# Designing a minibinder for ATP synthase subunit delta

The target is F0F1 ATP synthase subunit delta from Helicobacter pylori.

Target sequence: MQDLKVIANHYTKALKNHTKGDLALLEEIIMGLKNVAEAIKLHKLNRVLAYVSLKVKKEIVFEILEKITSTKACSVLKPVMEVVLKNNRLEMLELIIQDLSFDSKKTLEAT

Starting binder: SSAEEAQEKKDLKRLDELEEALLNGKTTLAKAVDIVGEAGKGTARVRRHIADMFDKPKVLSKFIALVLAN

The two are predicted to dock like this:
């Protein structure tokens, strides 16, 4: 049994640490994650992604990501998305989004 | 089984038809996703055919173009 919440939390902390002090970048990362997750759901892309190589998964998802985020946000998100795709764990992506959205709001309020 | 082999042949034929439709721009994203998703429930040979089909650069490029257009 995997503890996806713990793994998701580790990525949330890594993303926050990488973007420390750049709240605009953090917001762009949160929105980018939300938008790519929504695109996959809307078009049911998991039905294709389940049956293709990791290389092909990356080409599909990274093209979406490049279209919807800046170069800087995209470079930060690609390693996270690769792990999600390698493990076929869309649920982990949703948990990361939830953690980042809550922590970002909390951080802004504390400032 | 003989029924499984007959279904396998149907799935492979549908995938070949999809490949042609993708290359000719004569399909939609929804239809392509549905055909792949249904075929993927089949045998390991069918699933390997899906992977091989999308490994072809021209096929993958056409599919990505459909995704980005939507």
């Amino acid at each position: 049994m995997q503890d996806l919440k713990v793994i998701a939390n580790h990525y949330t902390k890594a993303l926050k640490n990488h973007t420390k002090g750049d709240l605009a970048l953090l917001e762009e990362i949160i929105m980018g994650l939300k938008n790519v997750a929504e695109a996959i759901k809307l078009h049911k892309l998991n039905r294709v992604l389940a049956y293709v190589s990791l290389k092909v998964k990356k080409e599909i998802v990274f093209e979406i990501l490049e279209k919807i985020t800046s170069t800087k946000a995209c470079s930060v998100l690609k390693p996270v998305m690769e792990v999600v795709l390698k493990n076929n764990r869309l649920e982990m992506l949703e948990l990361i989004i939830q953690d980042l959205s809550f922590d970002s709001k909390k951080t802004l309020e504390a400032t | 089984s003989s029924a499984e082999e007959a279904q396998e042949k149907k799935d492979l034929k549908r995938l070949d038809e999809l490949e042609e439709a993708l290359l000719n721009g004569k399909t939609t994203l929804a239809k392509a996703v549905d055909i792949v998703g249904e075929a993927g429930k089949g045998t390991a040979r069918v699933r390997r055919h899906i992977a091989d089909m999308f490994d072809k650069p021209k096929v993958l490029s056409k599919f990505i173009a459909l995704v980005l257009a939507n």

Every structure and binding effect described here is computed, not measured.

## Helix 2 and target R47 to Y51

The first design makes the swap V33->L in the template, the best binder so far. Binder V33 touches target K44, R47 and V48. Predicted binding is reduced. Leucine trades target K44 for H43 and L45, and binder E38 loses its salt bridge to target R47, suggesting that extra bulk shifts the helix.

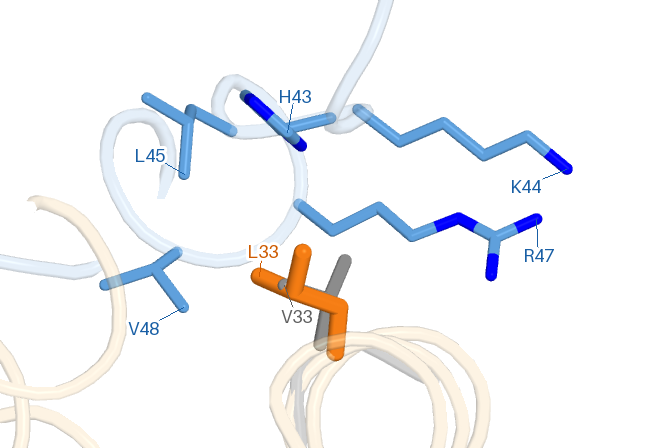
V33->L beside target H43, K44, L45, R47 and V48, with the old side chain gray, the new orange and the target blue. Throughout, dashed lines are the polar contacts of just the one model drawn; the text counts only contacts that most of the models share.

G40->K replaces a glycine that grazes target Y51. The predicted effect is strongly negative. Lysine lies against that tyrosine, but binder V33 loses target V48 and the E38 bridge opens. A long side chain may wedge the surfaces apart.

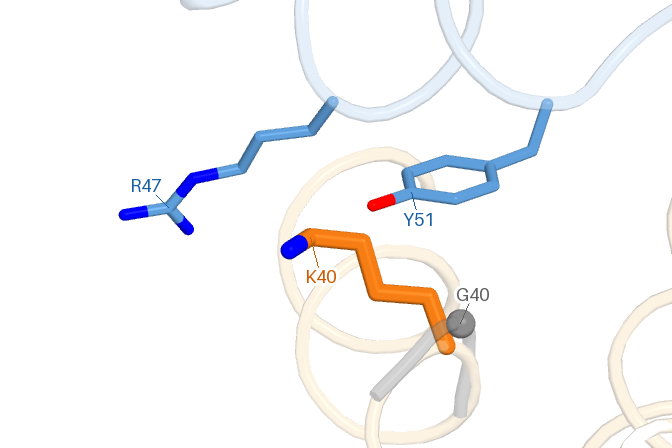
G40->K beside target R47 and Y51.

## Helix 4 and the target's 56–67 helix

L60->Y and L68->Y come together. Binder L60 touches target V56, E59 and I60; binder L68 touches target E63, I64 and K67, with a backbone hydrogen bond to the last. Predicted binding is about unchanged, so the template stays. The tyrosines lose target I60, E63 and I64, perhaps offset as binder F54 reaches target V56 and binder D55 hydrogen-bonds to target S53.

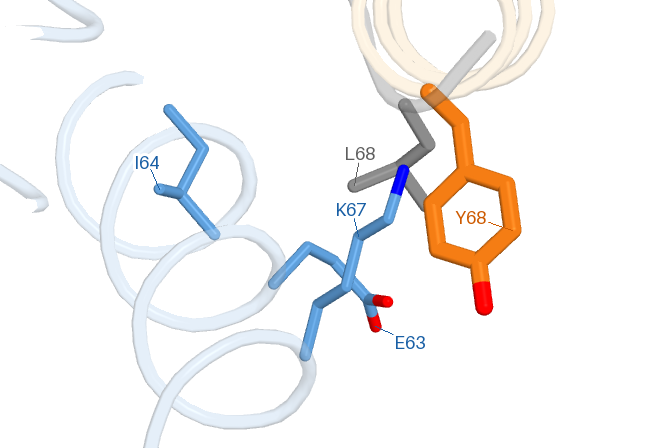
L68->Y beside target E63, I64 and K67.

L60->I and L68->V put beta-branched residues against those same patches. This pair is computed to be unfavorable. The isoleucine loses target E59, while the valine keeps only target K67, without the hydrogen bond. Their shorter reach may be responsible, though neither swap is isolated.

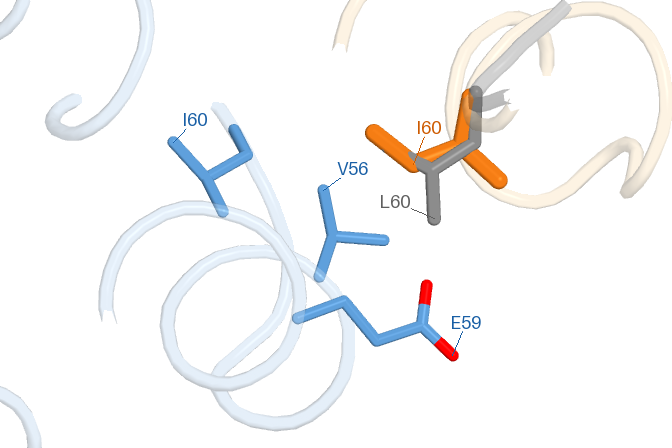
L60->I beside target V56, E59 and I60.

The next design combines N24->K and V67->L. Binder N24 has no stable contact, while V67 rests on target L45 and I64. The predicted effect is neutral, and neither is kept. The lysine finds no partner; the leucine adds target H43 as binder L68 loses target I64.

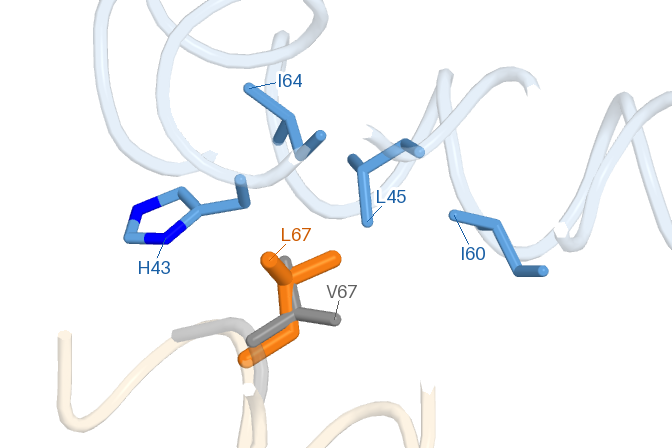
V67->L beside target H43, L45, I60 and I64.

## Around target V48, Y51 and V52

F54->Y and L60->Q alter a ring touching target V48 and V52 and the leucine touching target V56, E59 and I60. Predicted binding is reduced. Tyrosine adds target V56, but glutamine makes only glancing contact, and binder I64 and L68 lose interactions. A polar residue may loosen helix 4, although either swap could contribute.

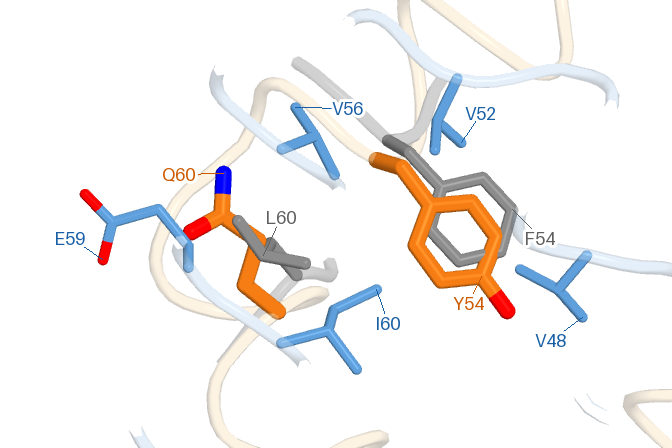
F54->Y and L60->Q beside target V48, V52, V56, E59 and I60.

F54->I changes only the ring on target V48 and V52. The swap is computed to be unfavorable. Isoleucine retains just V52, and its beta-branched shape may fit this helical site poorly.

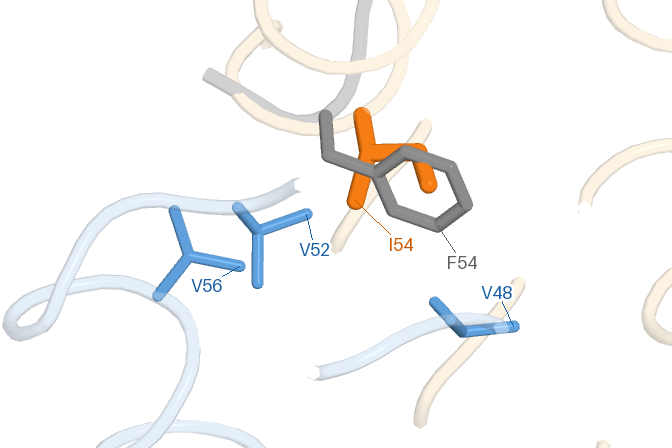
F54->I beside target V48, V52 and V56.

G37->D and R47->T replace a glycine skimming target R47 and Y51 and the binder's own arginine, which leans on target Y51. Predicted binding is essentially unchanged. Threonine keeps the tyrosine contact, and aspartate bridges to target R47 as binder E38 lets go, possibly an even exchange.

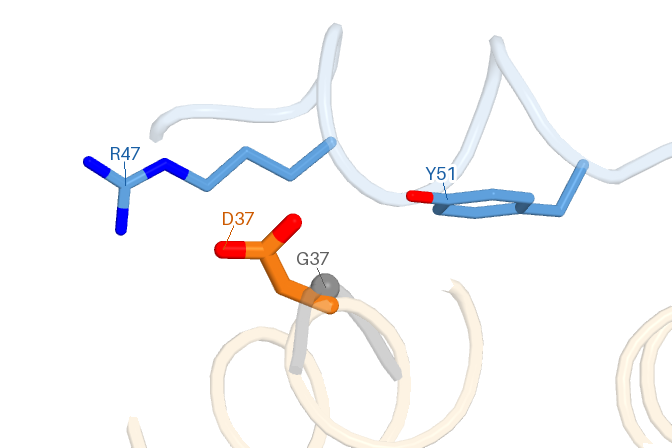
G37->D beside target R47 and Y51.

D55->E lengthens a side chain that brushes target S53 and V56. The swap is computed to be neutral. Glutamate hydrogen-bonds to target S53 and forms a salt bridge with target K55, but such pairs may barely repay the cost of shedding water.

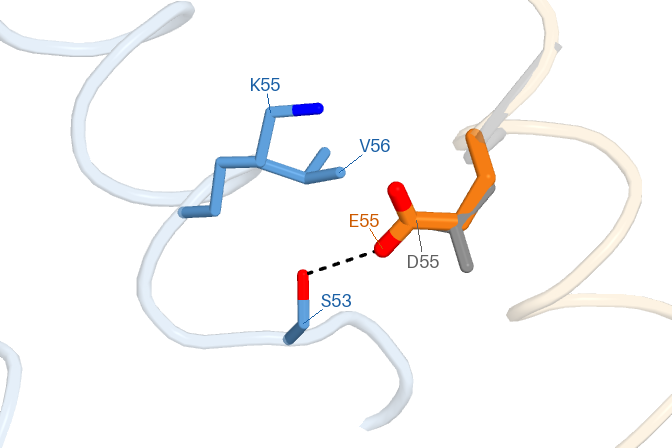
D55->E beside target S53, K55 and V56.

D34->E and F54->L change an aspartate bridged to target R47 and the ring on target V48 and V52. The predicted effect is negligible. The bridge disappears and leucine keeps only target V52. Isoleucine also loses target V48, so shape seems the likelier cause of its penalty.

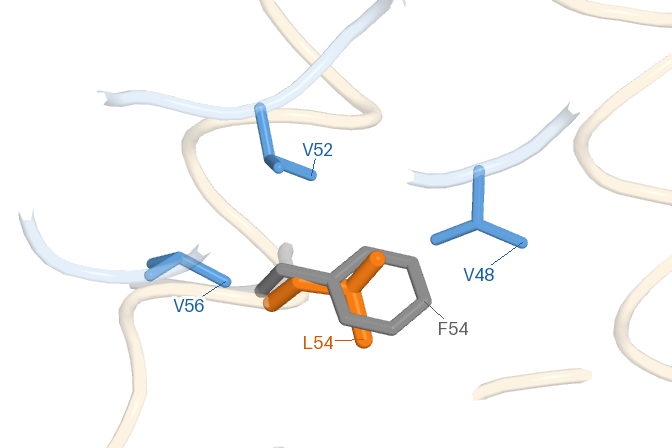
F54->L beside target V48, V52 and V56.

L60->F and F63->Y enlarge two neighbors: the leucine on target V56, E59 and I60, and the phenylalanine on target V48 and I60. Predicted binding is sharply reduced. The binder can no longer be placed reliably, so there are no contacts to interpret. Crowding or a buried hydroxyl is a possible cause.

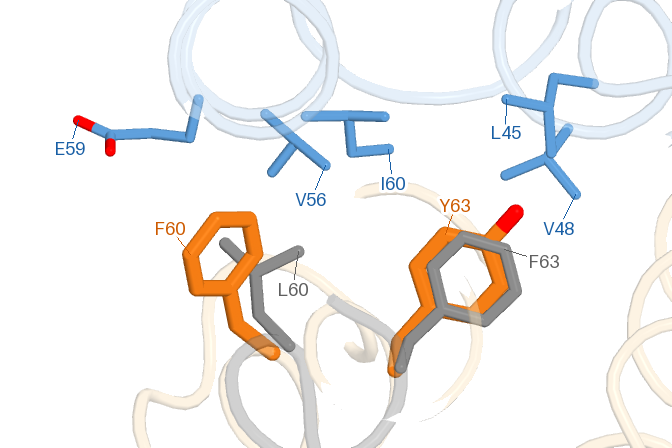
L60->F and F63->Y beside target L45, V48, V56, E59 and I60.

K31->T accompanies A51->P. Binder K31 has no lasting contact, and A51 just reaches target Y51. The predicted effect is negative. Threonine stays free, proline grazes target Y51 and V52, and binder R47 leaves that tyrosine. Proline may distort helix 3.

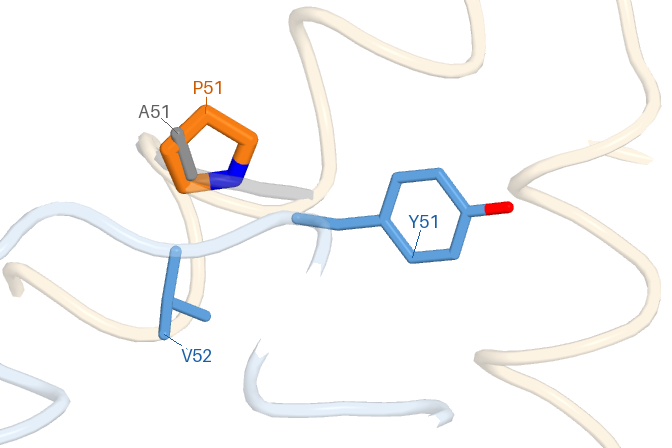
A51->P beside target Y51 and V52.

## Around target H43 and R47

Still on the starting template, V67->L alone replaces the valine touching target L45 and I64. Predicted binding is improved, and this design becomes the template. Leucine keeps both partners and adds target H43; binder D55 bonds to target S53, while binder L68 loses target I64. Longer reach probably helps. N24->K may have masked the benefit earlier, though it makes no contact that explains how.

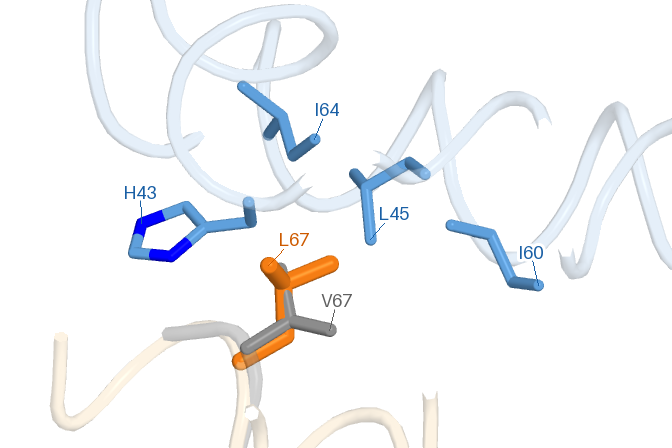
V67->L beside target H43, L45, I60 and I64.

L29->Y changes another residue resting on target H43. Predicted binding is about unchanged, and the swap is dropped. Tyrosine adds a hydrogen bond to the histidine's backbone, and binder F63 and N70 gain interactions, but losses at binder V33 and L68 may cancel these.

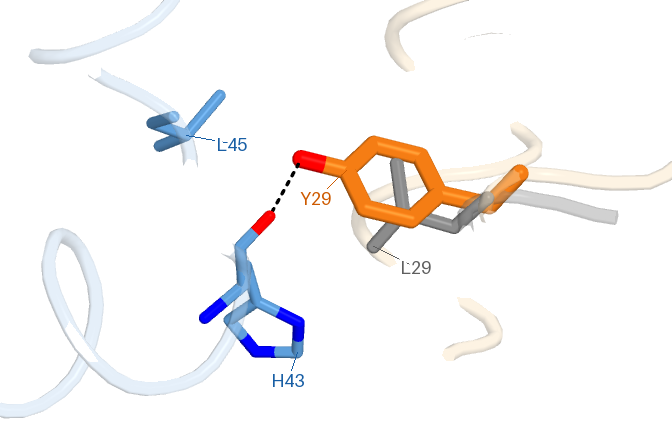
L29->Y beside target H43 and L45.

E38->R comes with A69->S. Binder E38 starts out bridged to target R47, while A69 has no stable partner. The predicted effect is positive, and both swaps join the template. Arginine now sits near the like-charged target R47, and serine makes no steady contact. Binder K41 is no longer near that target arginine, which may ease one repulsion, but the contacts do not clearly explain the gain.

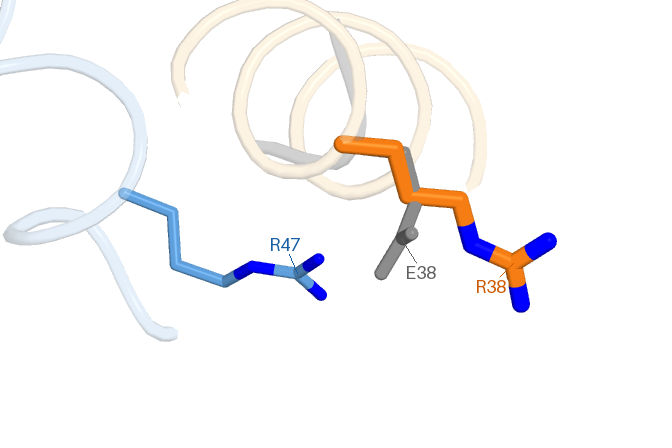
E38->R beside target R47.

## Helix 1 and the face toward target Y51 and V52

E20->V replaces a helix 1 residue away from the target. The swap is computed to be neutral and is not kept. Valine makes no contact either, which probably explains the result.

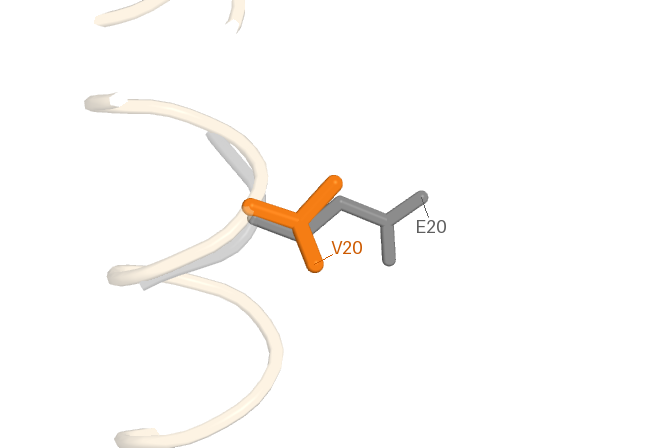
E20->V, with no target residue near enough to draw.

G40->I and A51->M enlarge two residues that lightly touch target Y51. Together they are computed to be highly unfavorable. Isoleucine presses on the tyrosine and methionine skims target Y51 to S53, while binder V33 and I50 lose target V48 and Y51, respectively. The resemblance to G40->K suggests crowding at position 40.

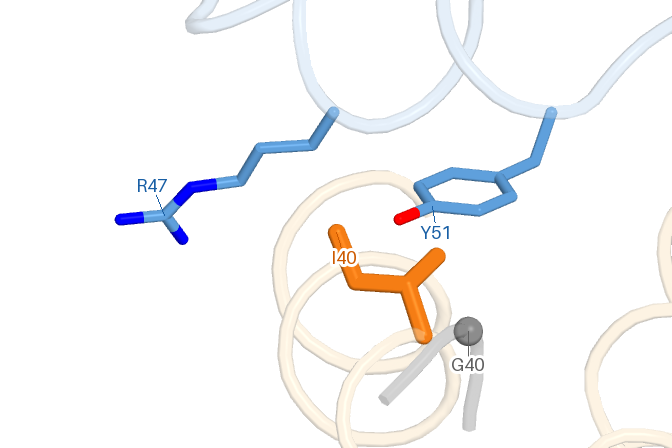
G40->I beside target R47 and Y51.

F54->L alone replaces the ring that now touches target V48, V52 and V56. Predicted binding is roughly unchanged, so phenylalanine stays. Leucine holds only target V52, and binder D55 loses its bond to target S53, suggesting that the lost contacts are dispensable.

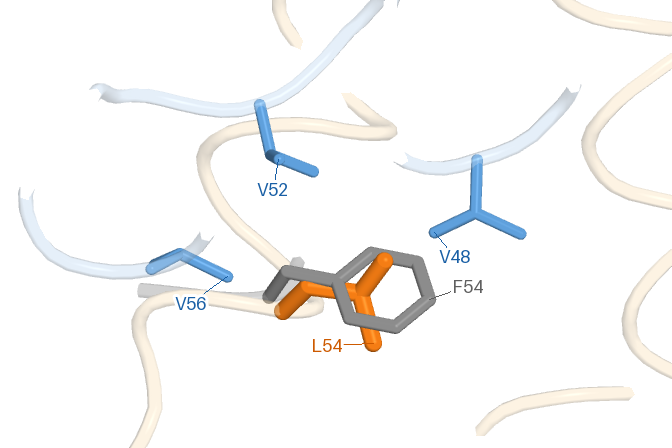
F54->L beside target V48, V52 and V56.

## The whole interface

The best design carries V67->L, E38->R and A69->S, and its predicted binding is greatly improved over the start.

Final binder: SSAEEAQEKKDLKRLDELEEALLNGKTTLAKAVDIVGRAGKGTARVRRHIADMFDKPKVLSKFIALLLSN

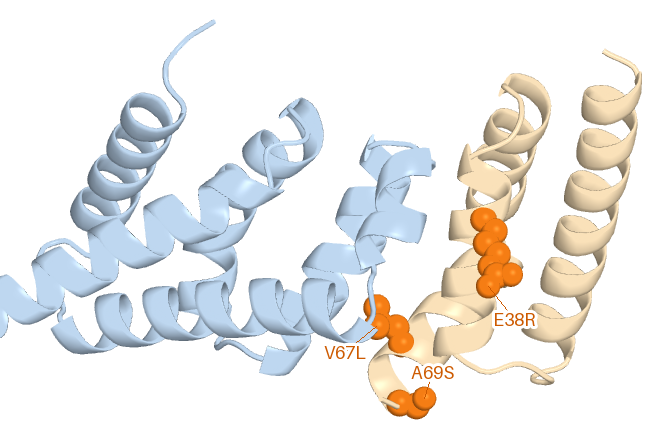
The final complex, with the target pale blue, the binder pale orange and the changed side chains as orange spheres.

The predictions favor a hydrophobic binder face, with V33, V36, I50, F54, L60, F63, I64 and L67 covering target L45, V48, Y51, V52, V56, I60 and I64. On the binder, they favor leucine at 67, reaching target H43, along with valine over leucine at 33 and glycine at 40. Position 54 accepts phenylalanine or leucine, and 60 and 68 accept paired leucines or tyrosines. R38 and S69 are favored as a pair, whereas new salt bridges bring no evident predicted gain.

The predictions argue against bulk at binder position 40 and isoleucine at 54. Less certainly, because these swaps come in pairs, they also disfavor proline at 51, glutamine at 60, beta-branching at 60 and 68, and enlarging 60 and 63 together.